The starting design is a 64-residue minibinder that lays its first helix across the target, a bacterial toxin RNase RnlA/LsoA DBD domain-containing protein from Candidatus Beckwithbacteria.

Starting design: MSKYTKKDQLEIELFGLEIRLEVAERKARNNGGKMSKAQREEIERLKEQIKEVEKKLEEIEKAS

Target: MESILTLDYLHSKLWFQALPSAQKELLQQSLFILEDVDLSNKTFYDYSFIIMPAAKAYEGFVKDLLLKLQLISQAQYEGRRFRVGKALNPQLAQKAPDGHEILYDDLAQVFRSEEMAAMLWQTWKLCRNRIFHYFVKDKQHITLPDAKKRLQQIVITMEEIAKALAEV

Folding the sequences together gives this model.
Amino acid sequence: MESILTLDYLHSKLWFQALPSAQKELLQQSLFILEDVDLSNKTFYDYSFIIMPAAKAYEGFVKDLLLKLQLISQAQYEGRRFRVGKALNPQLAQKAPDGHEILYDDLAQVFRSEEMAAMLWQTWKLCRNRIFHYFVKDKQHITLPDAKKRLQQIVITMEEIAKALAEV
Amino acid sequence: MSKYTKKDQLEIELFGLEIRLEVAERKARNNGGKMSKAQREEIERLKEQIKEVEKKLEEIEKAS
Repeated sequence: MESILTLDYLHSKLWFQALPSAQKELLQQSLFILEDVDLSNKTFYDYSFIIMPAAKAYEGFVKDLLLKLQLISQAQYEGRRFRVGKALNPQLAQKAPDGHEILYDDLAQVFRSEEMAAMLWQTWKLCRNRIFHYFVKDKQHITLPDAKKRLQQIVITMEEIAKALAEV
Repeated sequence: MSKYTKKDQLEIELFGLEIRLEVAERKARNNGGKMSKAQREEIERLKEQIKEVEKKLEEIEKAS
């Protein structure tokens, strides 16, 4: 049995092989970094650097998903103004305060599962929370166990979405 | 035939339970915090299942 957080696991998966080259490289890079950290005697204050390549891959993966489902246009997909986080946010789904497309309910409808839309949003939060911004009231670091858990959830989400797409 | 280690199977189960709990709690928040008896029981059942899975994960980590 292979851990989900191994190259052997990823390489065995058709959904991974179907990813764009940049997304494959970024996801693999997070696993390489994790392996090196696991073998190291060094201890870091913050392990967000392990997550960051996979988070970038996940953003691209979600944009590809939204384009494939025809929930965004080619112009939105290629442009610099589309905000994945706003699109996925369920709290904005009942309001459209900025004129951006809020796609949580559309995703729930397409997948016939609010759980799938919620999974996309929760994984987006794991890609961003306490990683890129310094908010003085927040904990400023990601522990190694948390980084491993976040990586696993990114991989699980990508796999579950790929399976769900085969059924749409 | 299992595709995952036992630890990974439990982590996947935990993630799914956490998603279901968030959906259930979001519905309550969107309804002003009002919940039917059935909704309250579902949320409590999910919390209990989460605790059970977390205990199993802790036991695996102690054994390693």

At one end of that helix, binder Y4 hydrogen-bonds to target Y9, and binder D8 to target Q152 and the backbone of I4. In the middle, binder I12, F15 and I19 cover a patch including target M119 and I156. Farther along, binder V23 rests on target E114 and E115, while binder R26 meets target P90 and forms a salt bridge with E114. All structures and outcomes here are computed, not measured. Each step mutates the baseline, the best design so far.

With Y4→F/D8→N/L14→F, the binder is predicted to hold the target less firmly. Phenylalanine lacks the tyrosine hydroxyl and asparagine lacks aspartate's charge, which may weaken their hydrogen bonds, but the variant cannot be placed reliably.

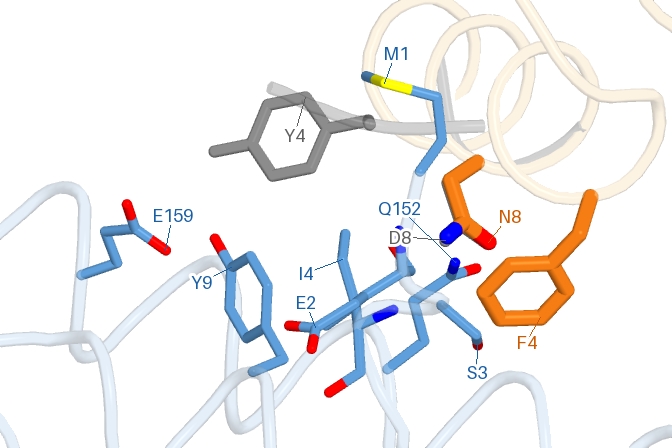
D8→N and Y4→F laid onto the baseline pose near target I4, Y9 and Q152, with old side chains gray, new ones orange and target residues blue. Throughout, dashed lines are the polar contacts of just the one model drawn; the text follows the consensus of the predictions, so the two can differ.

Relative to the baseline, D8→N/L14→E/R26→Y is expected to bind worse. Tyrosine cannot replace arginine's salt bridge to target E114. That is a plausible cost, though the new pose is uncertain.

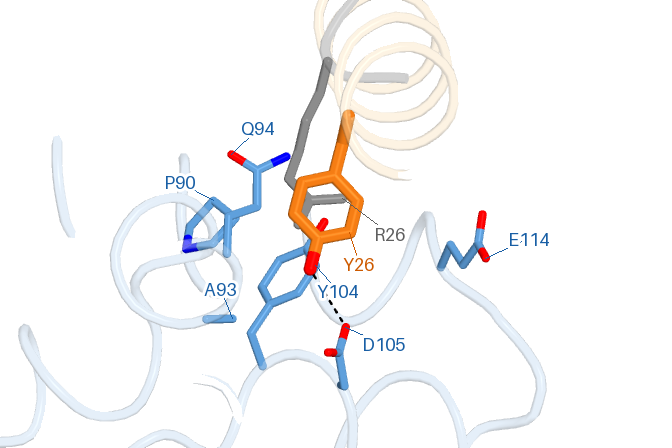
R26→Y near target P90, Y104, D105 and E114.

Put simply, S2→D/F15→Y/E18→R leaves the modeled binder sticking about as before. Binder S2 and E18 only graze the target, and tyrosine keeps the ring that F15 sets against target M119 and Q153. No dependable pose shows whether that packing survives.

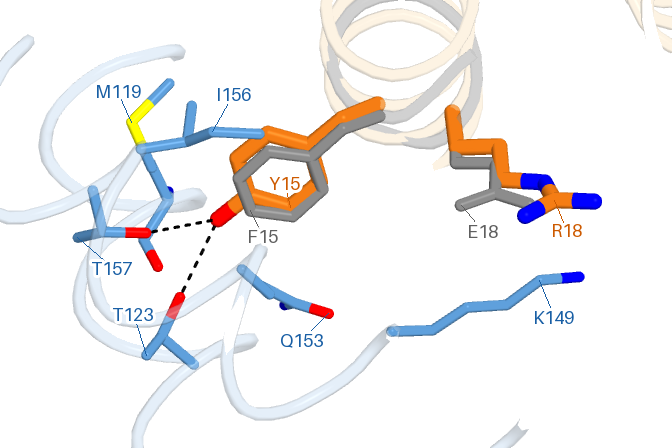
F15→Y and E18→R near target M119, K149 and Q153.

The modeling suggests that E18→S/I19→H/R26→Y loosens binding. Binder I19 nestles among target E115, A118, M119 and Q122, where a polar ring may fit poorly. However, R26 goes too, and the variant's placement is unresolved.

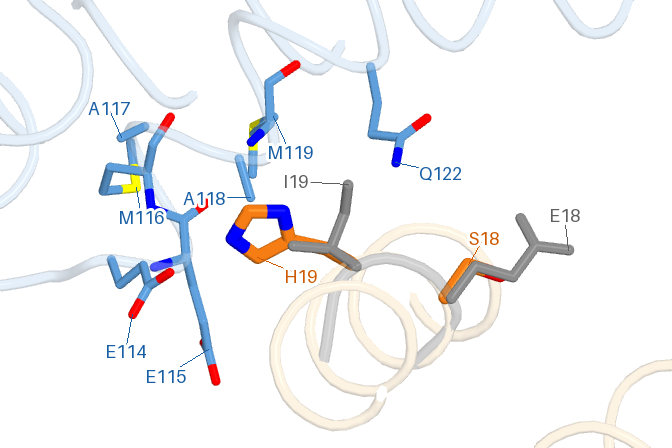
I19→H and E18→S laid onto the baseline pose near target E115, A118, M119 and Q122.

Predicted binding after D8→N/V23→T/N30→D is reduced. Position 8 again loses its charge, and threonine puts a hydroxyl where valine packs against target E114 and E115. Without a trustworthy pose, either explanation is conjecture.

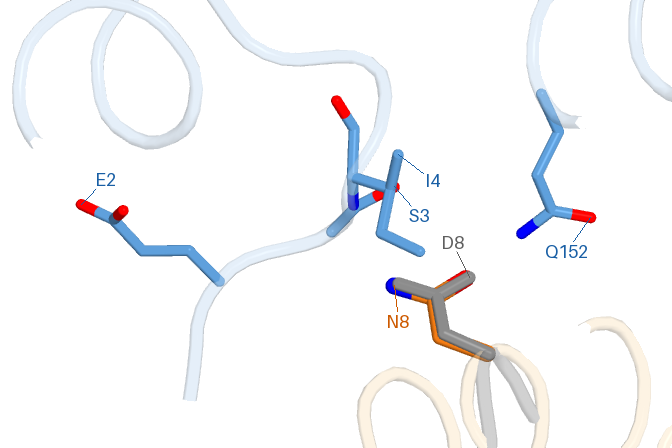
D8→N laid onto the baseline pose near target S3, I4 and Q152.

Consider S2→Y/Y4→V/D8→S: computed affinity is essentially unchanged. Binder S8 loses the aspartate's hydrogen bonds, and V4 keeps target I4 but lets go of Y9. Binder Y2 now lies against the target's D8, Y9 and S12, perhaps compensating.

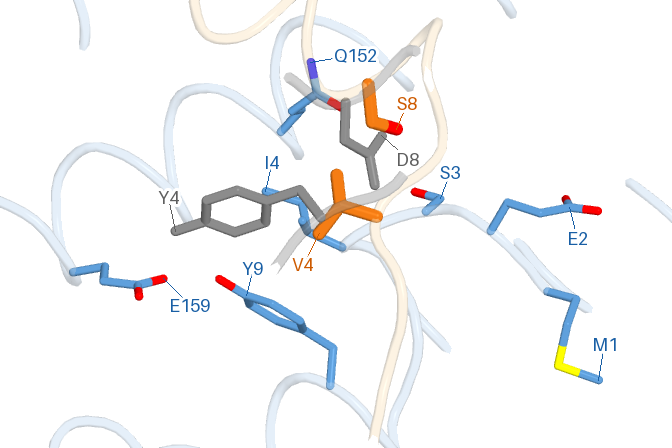
Y4→V and D8→S near target I4, Y9 and Q152.

With E11→R/E22→H/N30→D, the binder is predicted to hold on about as firmly. Binder R11 pairs with target E2, H22 hydrogen-bonds to target Q122, and D30 to target Q94. These additions bring no clear gain, possibly because exposed polar groups are already well satisfied by water.

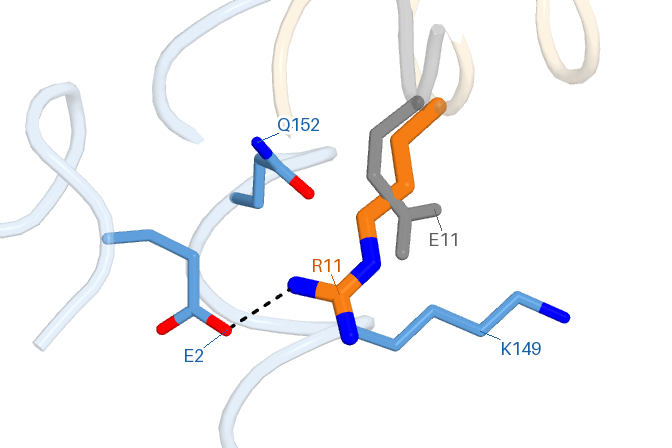
E11→R near target E2, K149 and Q152.

Relative to the baseline, K3→P/E18→Y/K27→N is expected to bind worse. All three original residues only brush the target and the new pose is uncertain, so contacts do not explain this. Proline might disturb the start of the helix.

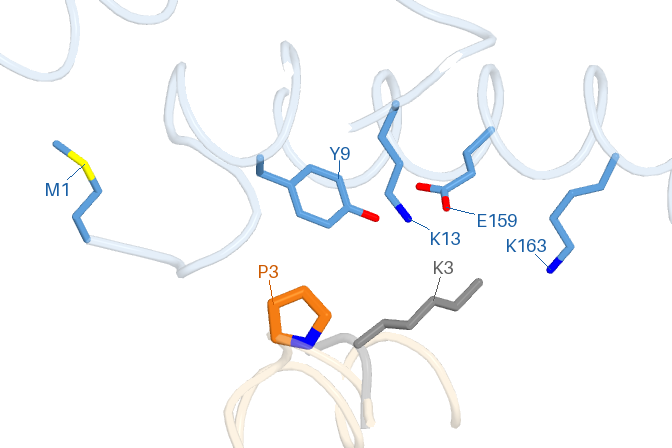
K3→P near target M1, Y9 and K13.

In short, D8→L/R20→K/R26→N makes the modeled binder stick less tightly. Leucine's side chain cannot hydrogen-bond, and asparagine lacks arginine's reach and charge. Both ends of the interface may suffer, although no reliable pose confirms it.

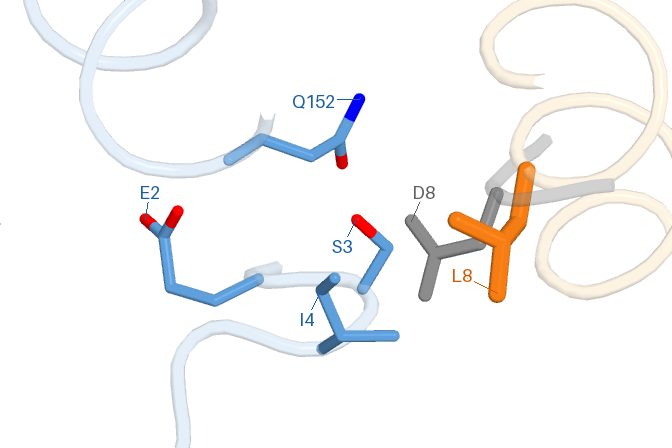
D8→L near target S3, I4 and Q152.

The modeling suggests that D8→G/F15→H/K27→R weakens binding. Glycine removes a hydrogen-bonding side chain and tends to destabilize helices, while histidine offers target M119 a more polar partner. Either could matter, but the variant's position is unclear.

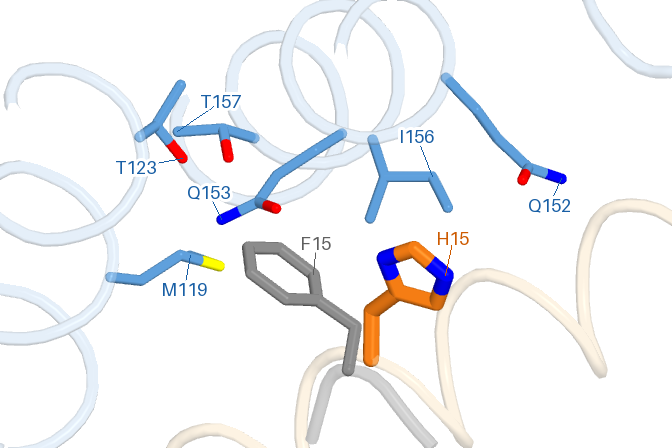
F15→H near target M119, Q153 and I156.

Predicted binding after D8→E/R20→K/E22→F is greatly improved, and this becomes the baseline. Where binder E22 hardly reaches target Q122, F22 packs against P90, A118, W121 and Q122, a largely nonpolar site suited to an aromatic ring. The longer binder E8 keeps the hydrogen bond to the backbone of target I4 and trades the one to Q152 for one to S3. Binder K20 rests on target E115 as arginine did.

Elsewhere, binder E11 gains a hydrogen bond to target Q152, and binder R26 a salt bridge to target D105. Filling the nonpolar site is an attractive explanation, but the three mutations arrive together and share the credit.

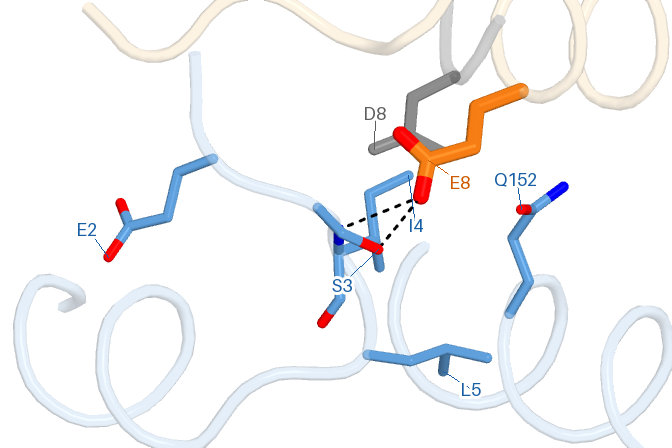
D8→E near target S3, I4, L5 and Q152.

Consider T5→V/G16→K/E44→D: computed affinity rises, and these mutations also join the baseline. Binder G16 has no steady contact, whereas K16 lies against target E160 and forms a salt bridge. Lysine also favors a helix more than glycine does. These gains may outweigh the packing lost between binder positions 4, 5 and 8 and target M1, I4 and Y9. Binder position 44, on the second helix, makes no lasting contact before or after.

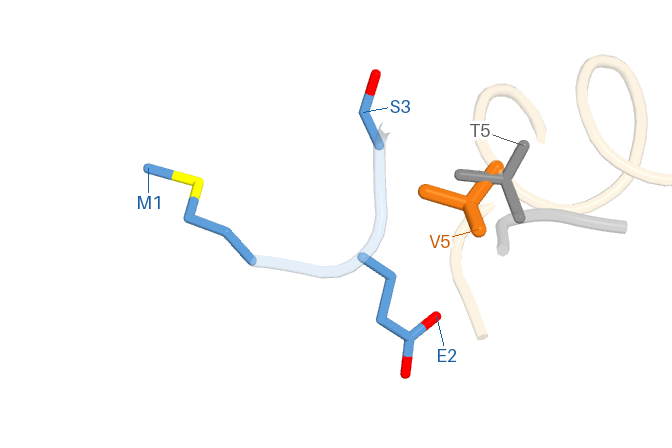
T5→V near target M1, E2 and S3.

With Q9→R/K27→R/K37→P, the binder is predicted to hold the target about as firmly, so the baseline stays. Binder R9 reaches target M1, R27 forms a salt bridge with target E114, and P37 makes no steady contact. Since binder R26 already pairs with E114, a second arginine may add little.

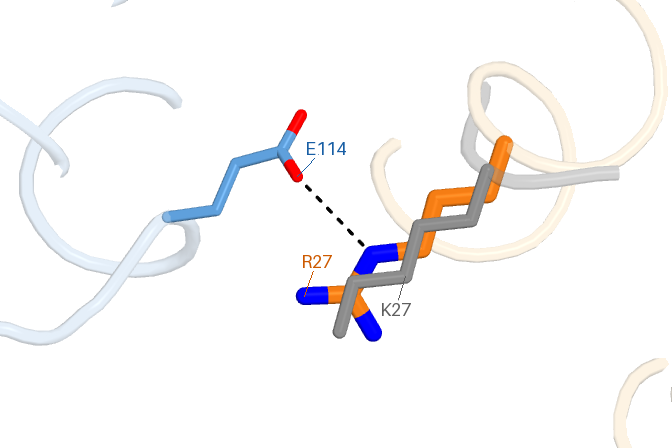
K27→R near target E114.

Relative to the baseline, E11→D/F15→I/R26→M is expected to bind far worse. Binder M26 still lies against target P90 and Y104 but cannot form the salt bridges to D105 and E114. Binder I15 loses target M119, and the shorter D11 loses the hydrogen bond to target Q152. The losses plausibly add up.

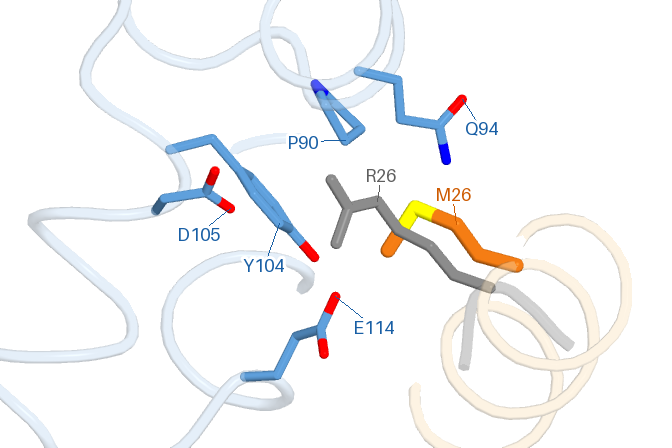
R26→M near target P90, Y104, D105 and E114.

Put simply, K3→D/V5→S/V23→A makes the modeled binder stick less tightly. Binder A23 keeps target E114 but loses E115, while D3 and S5 only skim the target's N-terminus. Reduced packing may contribute, as may placing an acid near target E2.

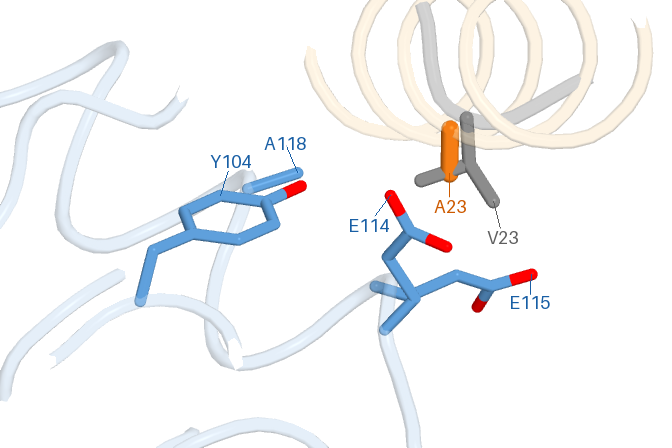
V23→A near target E114, E115 and A118.

The modeled complex suggests that E11→H/F15→M/R26→E loosens binding. Binder E26 loses both salt bridges, and its negative charge is presumably unwelcome beside target D105 and E114. Binder M15 exchanges target M119 for I156, and binder H11 gives up the hydrogen bond to target Q152 to rest on K149.

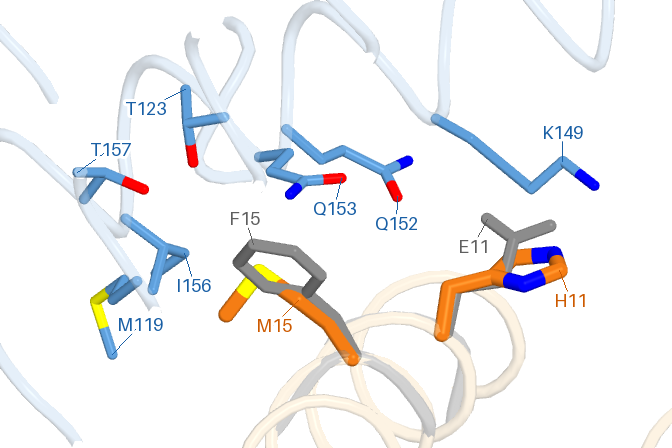
F15→M and E11→H near target M119, K149, Q152 and I156.

Predicted binding after V5→F/F15→Y/R26→S is reduced. Binder Y15 keeps the ring's packing and adds hydrogen bonds to target T123 and T157, while binder F5 reaches target M1. But binder S26 forfeits arginine's packing and salt bridges, and K16 no longer packs against target E160. These losses appear to outweigh the gains.

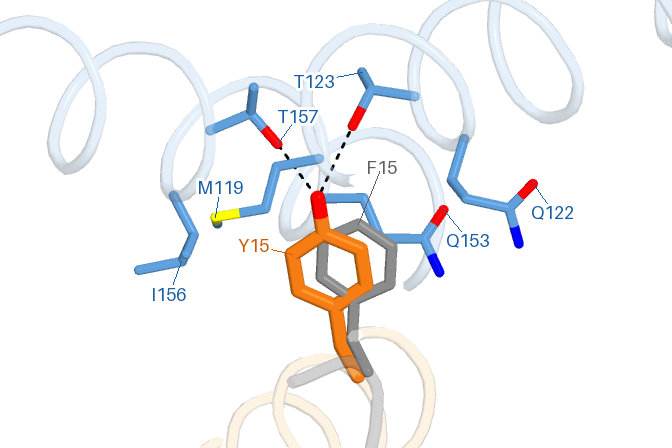
F15→Y near target M119, T123, Q153 and T157.

Consider E8→V/F22→E/V23→A: computed affinity falls sharply. Binder V8 loses the hydrogen bonds to target S3 and I4, and E22 abandons the packing against target P90, A118 and W121. Binder A23 retains both target neighbors here, so the other two mutations are likelier causes.

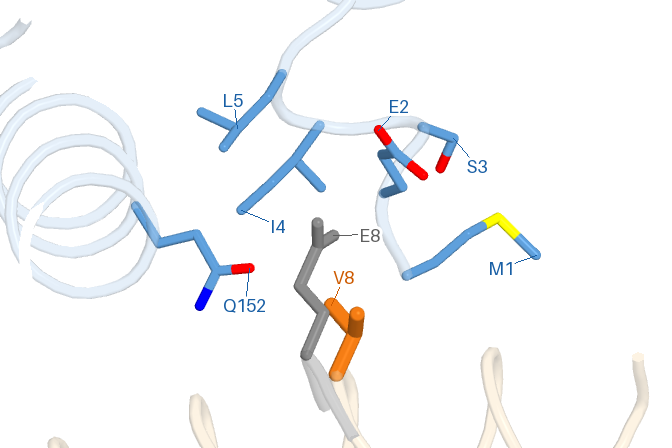
E8→V near target S3, I4 and Q152.

The best design carries T5→V/D8→E/G16→K/R20→K/E22→F/E44→D and is predicted to bind far better than the start.

Final design: MSKYVKKEQLEIELFKLEIKLFVAERKARNNGGKMSKAQREEIDRLKEQIKEVEKKLEEIEKAS

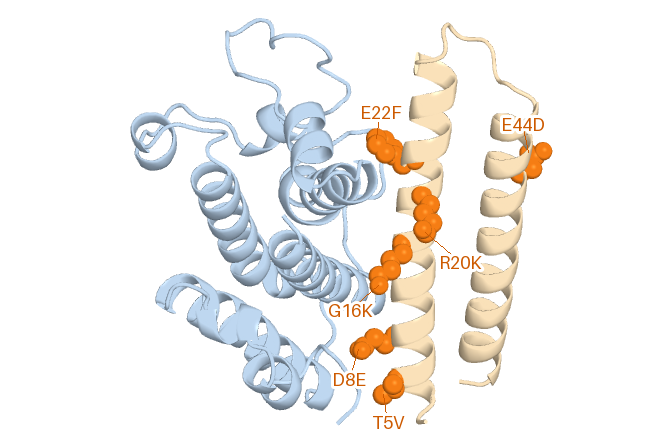
The final complex, with the target pale blue, the binder pale orange and side chains that differ from the start as orange spheres.

The predictions favor a helix with a nonpolar center flanked by polar anchors, although no mutation is tested alone. In the center, binder I12 covers target I156, F15 and I19 share target M119, and F22 sits against target P90, A118 and W121, with binder V23 alongside. Aromatic rings appear to suit positions 15 and 22, and branched aliphatic side chains the others.

Around that center, the predictions favor glutamates at binder positions 8 and 11, hydrogen-bonding to target S3, the I4 backbone and Q152. They also favor long positive side chains facing the target's acids: binder K16 with target E160, K20 with target E115, and R26 with target D105 and E114.

They argue against replacing binder R26 or V23, since every step that does so fares worse, and against an acid at position 22 or a nonpolar side chain at position 8. Extra salt bridges at the rim bring no dependable gain in predicted binding, so preserving the central packing and its anchors comes first.